# An antibody Fv against a Psychroflexus DUF4286 protein

The target is a DUF4286 domain-containing protein from Psychroflexus, possibly a single domain of it. The site comprised a helix, the loop following it, and neighbouring strands and loops.

Target sequence: MLIYNMTMNVDESIHLKWKQWLDESYIPSMLNTKKFSKALITQVMVNEEMGGITYSIQFTAPTESHLEAFQQVHKPKVESKFQQFKGKVVFFSSVLKVVSEH

Starting Fv: VH: QVQLLESGGKLVKPGGSLRLSCAASGFTFSNYAMIWIRQAPGKGLEWISYISSDSDQIIYADSLMGRFTISRDNAKNSLYLQMNSLRTEDTAVYYCARDGRLDIPGGGFTFTIDHWGQGTLVTVSS VL: DIVMTQSPLSLPVTPGEPASISCRSSQSLVARDGINYLEWYLQKPGQSPQLLIYLVSNRYSGVPDRFSGSGSGTDFTLKISRVEAEDAGVYYCMQSLELPETFGGGTKVEIK

Computed backbone of the complex, before any changes:
């Protein structure tokens, strides 16, 4: 089980527009790929040095094959929609492997 | 290999209309935003319009005053520019351009114009 | 719109010598990520523009290492360490921070 994590640092001036886009466009687009079983949206509570508001959006991929298919087939199109936020939202992604849960 | 080929440029009288086309090949067209840029003879480059990969965001240069319409057909790998109420100052070579994804050394990515077509000449003259 | 200003307008250069082109923006091109959103393009005679440098200093694929970019904020420079005959053409800077993306007026490099 893998997690595709997208970290977004969002400028305060565009936060409302970005949040609407996140909820109405980005999250549905990711889930509609059928490569992720859920999305968890969290806010990082300490972000004083960079300013803005930082979110971690974690998508659970059931298998490595699901994540690979996402990266090959769907990722380019989803990322093309980030252009509208260039300069005001900073995007970082990482792939995490679930090692354990207690 | 990315290829962009514009067509439809010709001589048109002032007040006339013209539709430009751009045929894309060598990449998945539906994954990329596209841009029209023009260059008047002997002059610099002017950005004129942008369309997102699924057409949900369309932006025009203010100087066009609503006379031009950008569109795309992803099934045909084609970008279009409908030009109405043409003026002599619209005389230019019109370029089709791709808004490409480029990796940033150290992580992340950005978008900028990474590929241009060869252009098509539009002449607006009496 | 962000206004981009280039100098010089024309730059005659002897083959093998360096060339330097200046670009200035009407406002800072630094985004909140600390990155300056500035590109350089070359339009060779009779050709369409081609990407040389993105984000100030990153050479696009296939661009020779004699091309380098530098600068920050509102002031940017493209340098050619040893000009070759094939470097002739018009160089444009472009800001990619916001739409509409805007270009400088161009610098014509002529080989003498």
């Amino acid at each position: 089980m893998l997690i595709y994590n997208m970290t977004m640092n969002v400028d305060e001036s565009i936060h409302l527009k970005w949040k609407q886009w996140l909820d109405e466009s980005y999250i549905p687009s990711m889930l509609n790929t059928k490569k992720f079983s859920k999305a968890l949206i969290t806010q990082v509570m300490v972000n004083e040095e960079m300013g803005g508001i930082t979110y971690s959006i974690q998508f659970t991929a059931p298998t490595e094959s699901h994540l690979e298919a996402f990266q090959q087939v769907h990722k380019p199109k989803v990322e093309s929609k980030f252009q509208q936020f260039k300069g005001k939202v900073v995007f970082f992604s990482s792939v995490l492997k679930v090692v354990s849960e207690h | 290999q990315v290829q962009l080929l514009e067509s439809g440029g010709k001589l048109v009288k002032p007040g006339g209309s013209l539709r430009l086309s751009c045929a894309a090949s060598g990449f998945t067209f539906s994954n990329y935003a596209m841009i029209w840029i023009r260059q008047a003879p002997g002059k610099g480059l002017e950005w004129i319009s942008y369309i997102s990969s699924d057409s949900d965001q369309i932006i025009y240069a203010d100087s066009l005053m609503g006379r031009f319409t950008i569109s795309r057909d992803n099934a045909k790998n084609s970008l279009y520019l409908q030009m109405n109420s043409l003026r002599t100052e619209d005389t230019a070579v019109y370029y089709c351009a791709r808004d490409g994804r480029l990796d940033i050394p150290g992580g992340g990515f950005t978008f900028t114009i990474d590929h241009w077509g060869q252009g098509t000449l539009v002449t607006v003259s009496s | 719109d962000i206004v981009m200003t280039q100098s010089p307008l024309s730059l005659p250069v002897t083959p093998g010598e360096p060339a330097s082109i200046s670009c200035r923006s009407s406002q800072s091109l630094v985004a909140r990520d600390g990155i300056n959103y500035l590109e350089w393009y070359l339009q060779k005679p009779g050709q369409s523009p081609q990407l040389l440098i993105y984000l100030v200093s990153n050479r696009y694929s296939g661009v020779p290492d004699r091309f380098s970019g530098s600068g920050s904020g509102t002031d940017f420079t493209l340098k050619i360490s040893r000009v070759e005959a094939e470097d002739a053409g018009v160089y444009y800077c472009m800001q990619s921070l916001e739409l509409p993306e805007t270009f400088g007026g161009g610098t014509k490099v002529e080989i003498k």

All structures were predicted, and every binding outcome was computed from them rather than measured. Binder residues are marked HC (heavy chain) or LC (light chain) and numbered sequentially along each chain; unmarked residues belong to the target. Each candidate was built on and compared with the reference, the best design up to that point.

## The helix and the K86 loop

The first candidate combined HC N31D + LC A31L + LC L97Q. In CDR-H1, HC N31 had packed against P76 and K77 on the helix. LC A31 in CDR-L1 had rested on G87, and LC L97 in CDR-L3 had grazed K86 and G87. Predicted binding was sharply reduced. The Fv could not be placed reliably, and the loss could not be assigned to any single change.

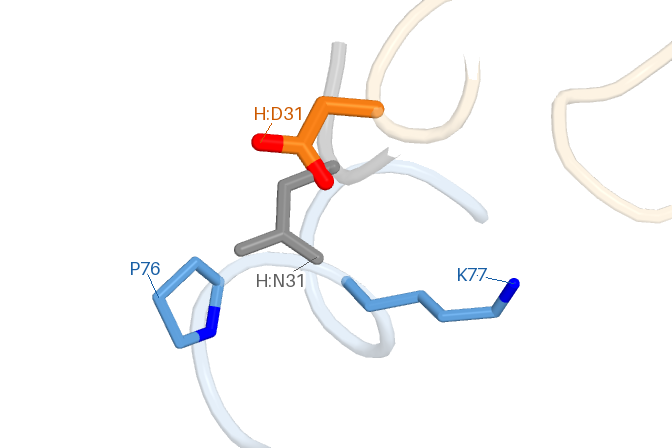
HC N31D near P76 and K77, with the old side chain in gray, the new one in orange and target residues in blue. Each close-up shows one of several predicted models, with close polar atoms joined by dashes; the text counts only contacts that most of the models share.

HC F111V altered a CDR-H3 residue whose ring lay against E79, S80 and Q83 and whose backbone hydrogen-bonded to K86. This candidate underperformed badly in silico. Its binding mode was uncertain, but valine, being short and β-branched, may have been unable to reach the helix.

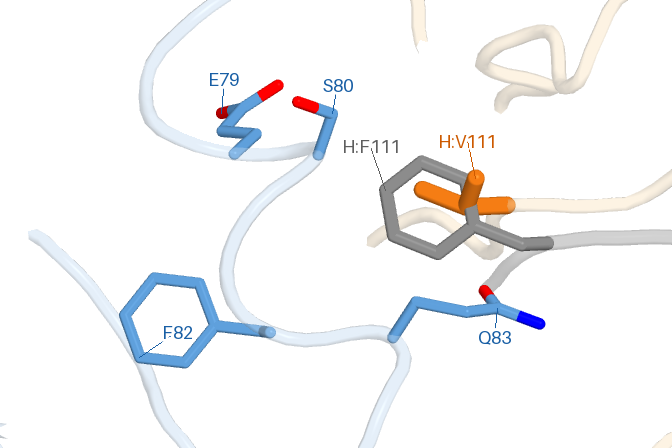
HC F111V beside E79, S80, F82 and Q83.

Next came HC Y50M + LC S96R + LC L97K. HC Y50 in CDR-H2 had packed on Q83, the backbone of LC S96 had hydrogen-bonded to K86, and LC L97 had lain at the edge of that loop. Predicted binding was much weaker, with no dependable pose. Adding positive charges near K86 was a plausible cause, although the loss of the tyrosine could also have mattered.

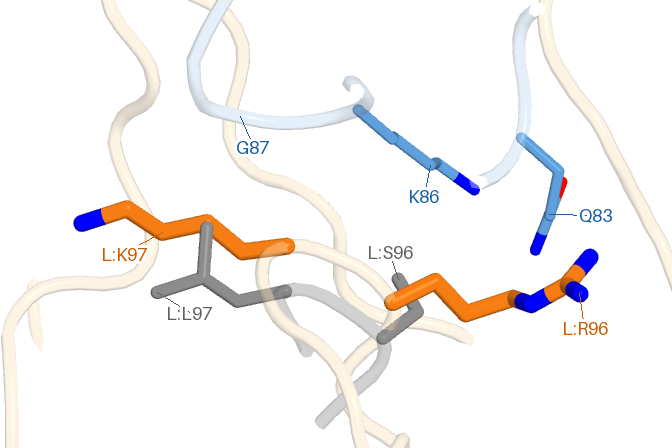
LC S96R + LC L97K with Q83, K86 and G87.

HC R101K replaced a CDR-H3 arginine that formed a salt bridge with E79 while sitting close to the like-charged K75. The change was predicted to impair binding. No clear arrangement emerged, but keeping the charge was evidently insufficient. Lysine may have engaged E79 less well while still being repelled by K75.

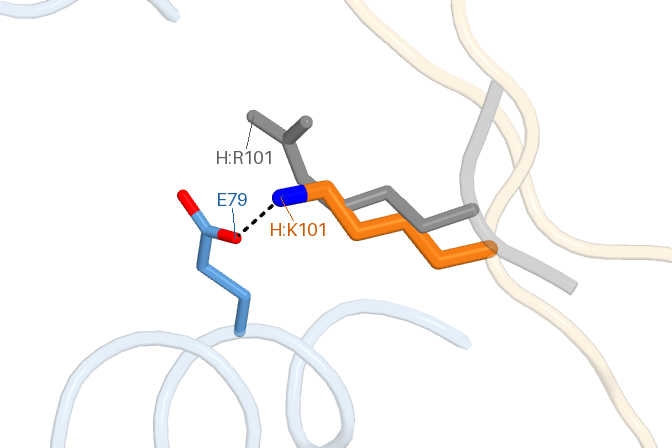
HC R101K next to E79.

HC N31K changed only the asparagine that lay on P76 and K77. It was predicted to be strongly deleterious, and the complex lacked a convincing pose. A long, positive side chain may have fitted poorly beside K77.

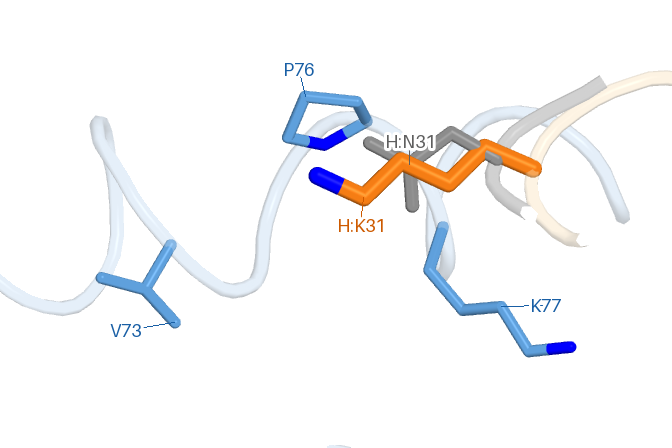
HC N31K with V73, P76 and K77.

## Light-chain contacts at V90 and Q83

LC D33E lengthened a CDR-L1 side chain that packed on V90 in a strand. Predicted binding was essentially unchanged. The glutamate kept that contact and also reached M50, which suggested room for a longer acid but little to gain from it. The aspartate was kept.

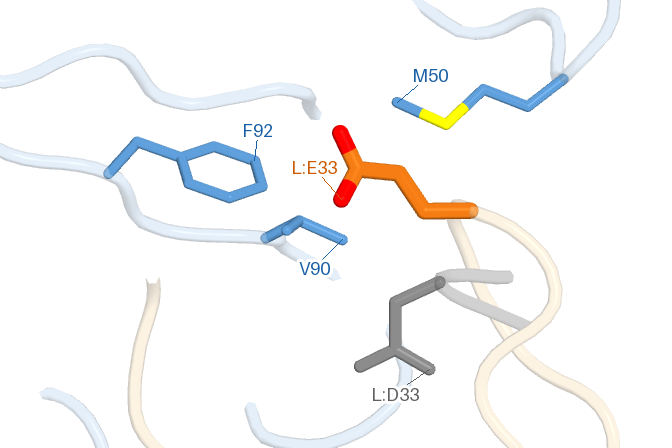
LC D33E among M50, V90 and F92.

LC L99F put an aromatic ring in CDR-L3 where leucine had only brushed Q83. This was predicted to be neutral. The ring packed on Q83, but the fuller contact brought no evident advantage, so the starting design remained the reference.

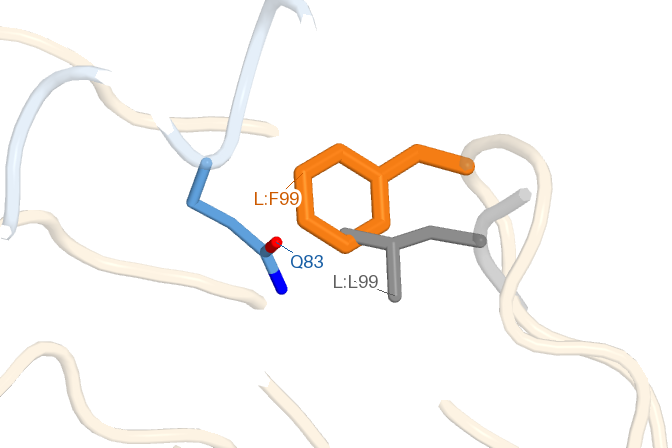
LC L99F beside Q83.

## The helix face from P76 to Q83

HC F111L returned to the phenylalanine that covered E79, S80 and Q83. Predicted binding was improved, and this candidate became the reference. Leucine packed on S80, F82 and Q83, trading E79 for a hydrophobic partner, and kept the backbone hydrogen bond to K86. Elsewhere, the HC N31 backbone gained a hydrogen bond to S80, while LC E101 lost its salt bridge with K86. Leucine probably offered the reach that valine lacked while settling against the helix more easily than a rigid ring.

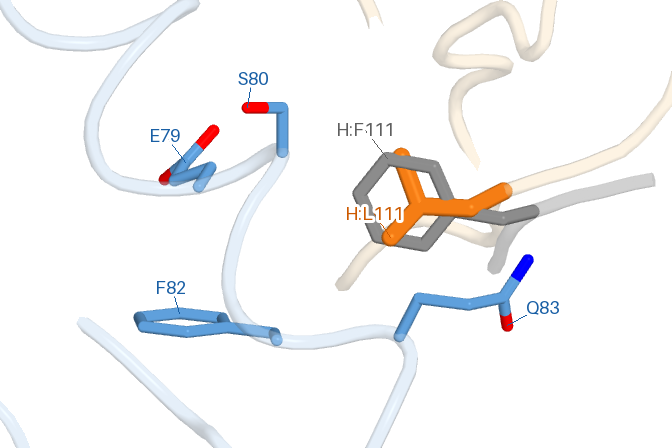
HC F111L against E79, S80, F82 and Q83.

HC N31L was tried in this background, where the asparagine touched K77 and bonded to S80 through its backbone. Predicted binding fell steeply, leaving no trustworthy pose. With both lysine and leucine faring poorly, the position appeared to need a compact polar side chain.

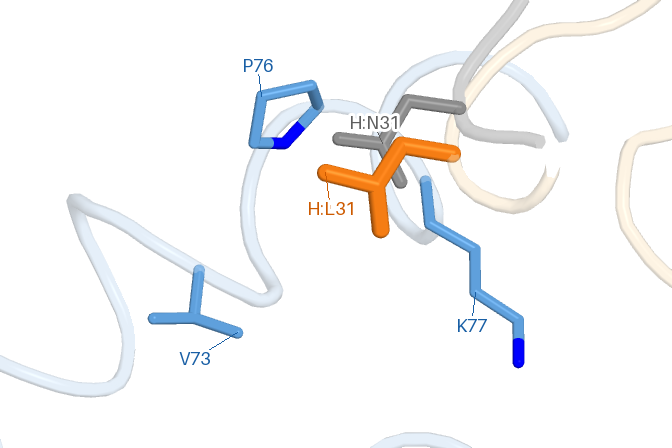
HC N31L with V73, P76 and K77.

LC L99Y again replaced the leucine at the fringe of Q83. The candidate underperformed by a wide margin in silico and had no well-defined docking. Since phenylalanine had been tolerated, the hydroxyl may have been hard to accommodate. However, the two rings were tested on different references, so the cause remained uncertain.

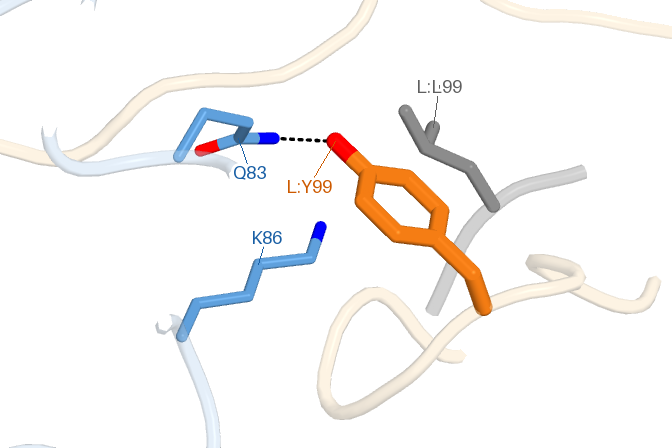
LC L99Y near Q83 and K86.

HC F109H altered the CDR-H3 ring that packed on E79 and F82. Predicted binding was weaker. Histidine made no stable target contact, and the interface shifted. HC L111 left S80, LC R32 lost its hydrogen bond to N9, and HC D99 went from hydrogen bonding with Q83 to packing on it. New contacts from HC Y50 to Q84 and HC D56 to S25 did not compensate. The smaller, more polar ring was probably a poor partner for F82.

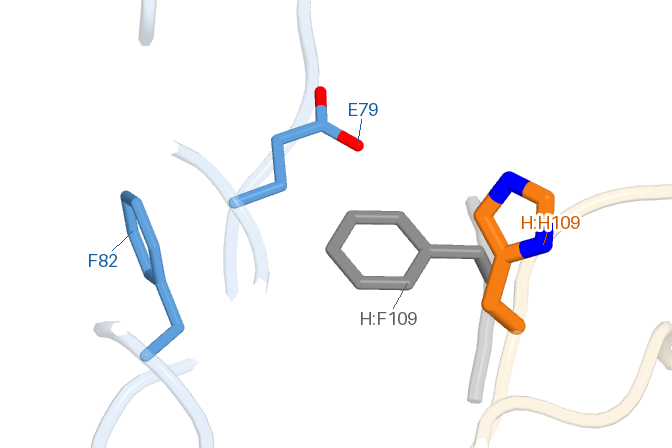
HC F109H with E79 and F82.

HC L111T replaced the leucine seated on S80, F82 and Q83. The change was predicted to impair binding severely, and the pose could not be established. Threonine shares valine's short, β-branched shape, which strengthened the inference that this position needed a longer hydrophobic side chain.

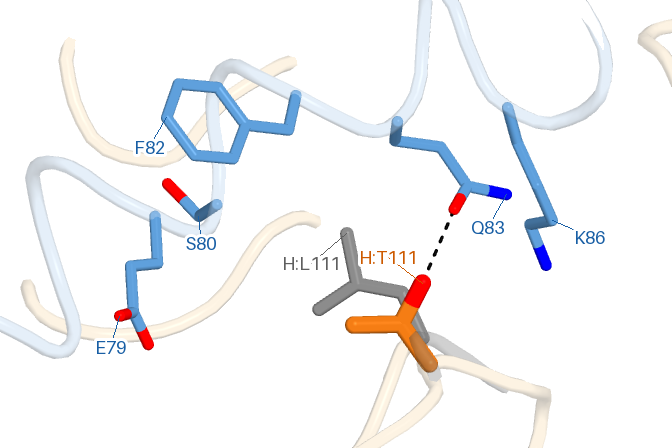
HC L111T with E79, S80, F82, Q83 and K86.

## The strands and adjoining surfaces

LC R32Y changed a CDR-L1 arginine that formed a salt bridge with D11, packed on D11 and K88, and hydrogen-bonded to N9 and the G51 backbone. This candidate outperformed the reference in silico and replaced it. Tyrosine gave up the salt bridge but kept those hydrogen bonds, added another to the G52 backbone, and packed across N9, D11, G51, K88 and V90. Its own backbone bonded to that of G87. LC Y37 gained packing on G87 and LC E101 recovered its salt bridge with K86, although LC D33 left V90. A broad ring with a polar tip seemed to suit this patch better than a positive charge beside K88.

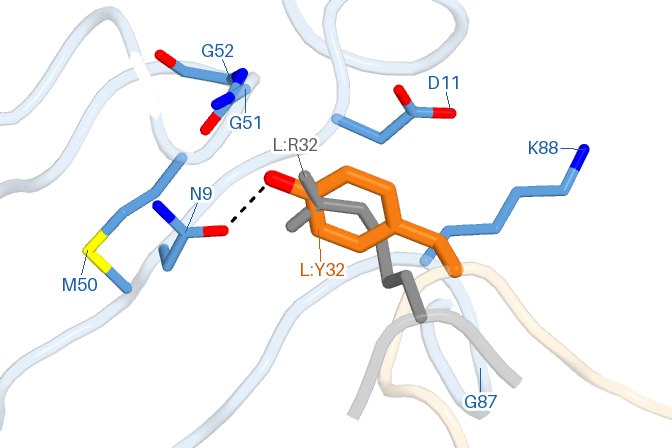
LC R32Y among N9, D11, M50, G51, G52, G87 and K88.

HC T110L changed a CDR-H3 threonine that made only marginal contact with K86. Predicted binding was greatly reduced. Leucine touched K86 just as lightly, and the HC N31 backbone lost its hydrogen bond to S80. These contacts did not explain so large a drop; threonine may have supported the shape of the loop.

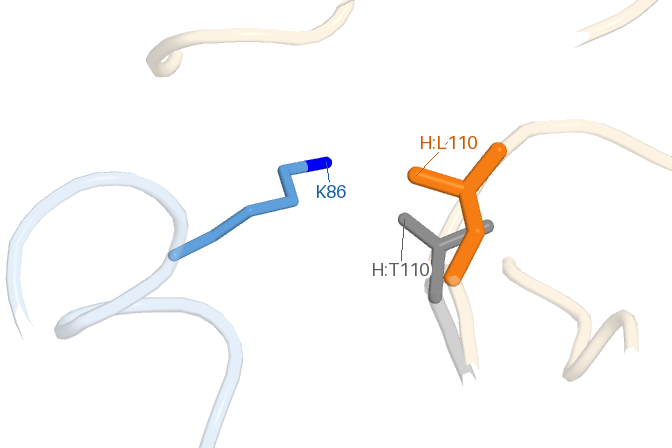
HC T110L near K86.

HC D99E + HC R101S + HC G108S all fell in CDR-H3. The aspartate had hydrogen-bonded to Q83, the arginine had paired with E79 close to K75, and the glycine had made no consistent contact. Predicted binding was stronger, making this candidate the reference. HC E99 only skimmed Q83, while HC S101 packed on and hydrogen-bonded to E79. HC S108 packed on F91 and bonded to its backbone, and HC G107 formed a backbone-to-backbone hydrogen bond with S93. In CDR-H1, HC S30 gained a backbone bond to K77 and HC Y32 met P76. Packing was lost between HC D54 and K81 and between LC Y32 and G51, as was a salt bridge from HC D56 to K81. The new strand contacts and relief of repulsion from K75 could both have helped, but no change was tested alone.

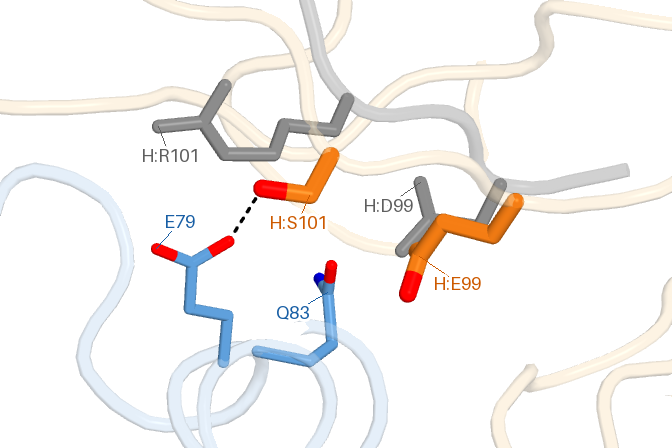
HC R101S + HC D99E with E79 and Q83.

## The assembled interface

The best design carried HC D99E + HC R101S + HC G108S + HC F111L + LC R32Y. Its predicted binding was far stronger than that of the starting Fv, and its interface was modelled with confidence.

Final Fv: VH: QVQLLESGGKLVKPGGSLRLSCAASGFTFSNYAMIWIRQAPGKGLEWISYISSDSDQIIYADSLMGRFTISRDNAKNSLYLQMNSLRTEDTAVYYCAREGSLDIPGGSFTLTIDHWGQGTLVTVSS VL: DIVMTQSPLSLPVTPGEPASISCRSSQSLVAYDGINYLEWYLQKPGQSPQLLIYLVSNRYSGVPDRFSGSGSGTDFTLKISRVEAEDAGVYYCMQSLELPETFGGGTKVEIK

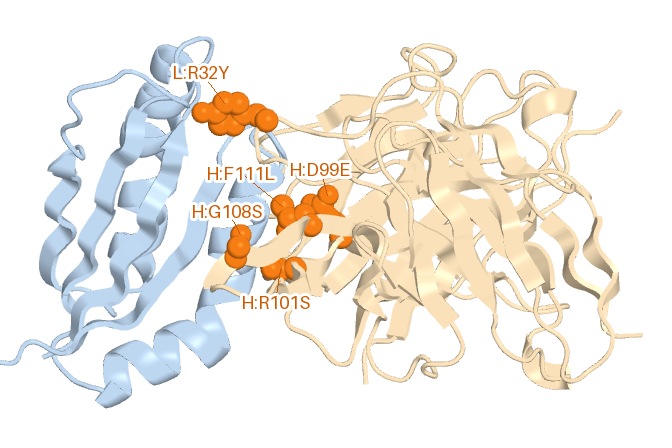
The whole final complex, with the target in pale blue, the binder in pale orange and side chains that differ from the start as orange spheres.

On the helix, the predictions favored hydrophobic cover for F82, from phenylalanine at HC 109 and leucine at HC 111, and a compact asparagine at HC 31 beside P76 and K77. At the strands, they favored tyrosine at LC 32 for both packing and hydrogen bonding. Serines at HC 101 and HC 108, facing E79 and F91, were supported only as a set with HC D99E. The final model also paired HC D54 with K77 and K81, and held K86 through LC E101 and the backbones of HC L111 and LC S96.

The predictions argued against short β-branched residues at HC 111, lysine or leucine at HC 31, lysine at HC 101, histidine at HC 109 and, more tentatively, added positive charge near K86. Lightly touching positions also called for caution: neither leucine at HC 110 nor tyrosine at LC 99 was tolerated in silico.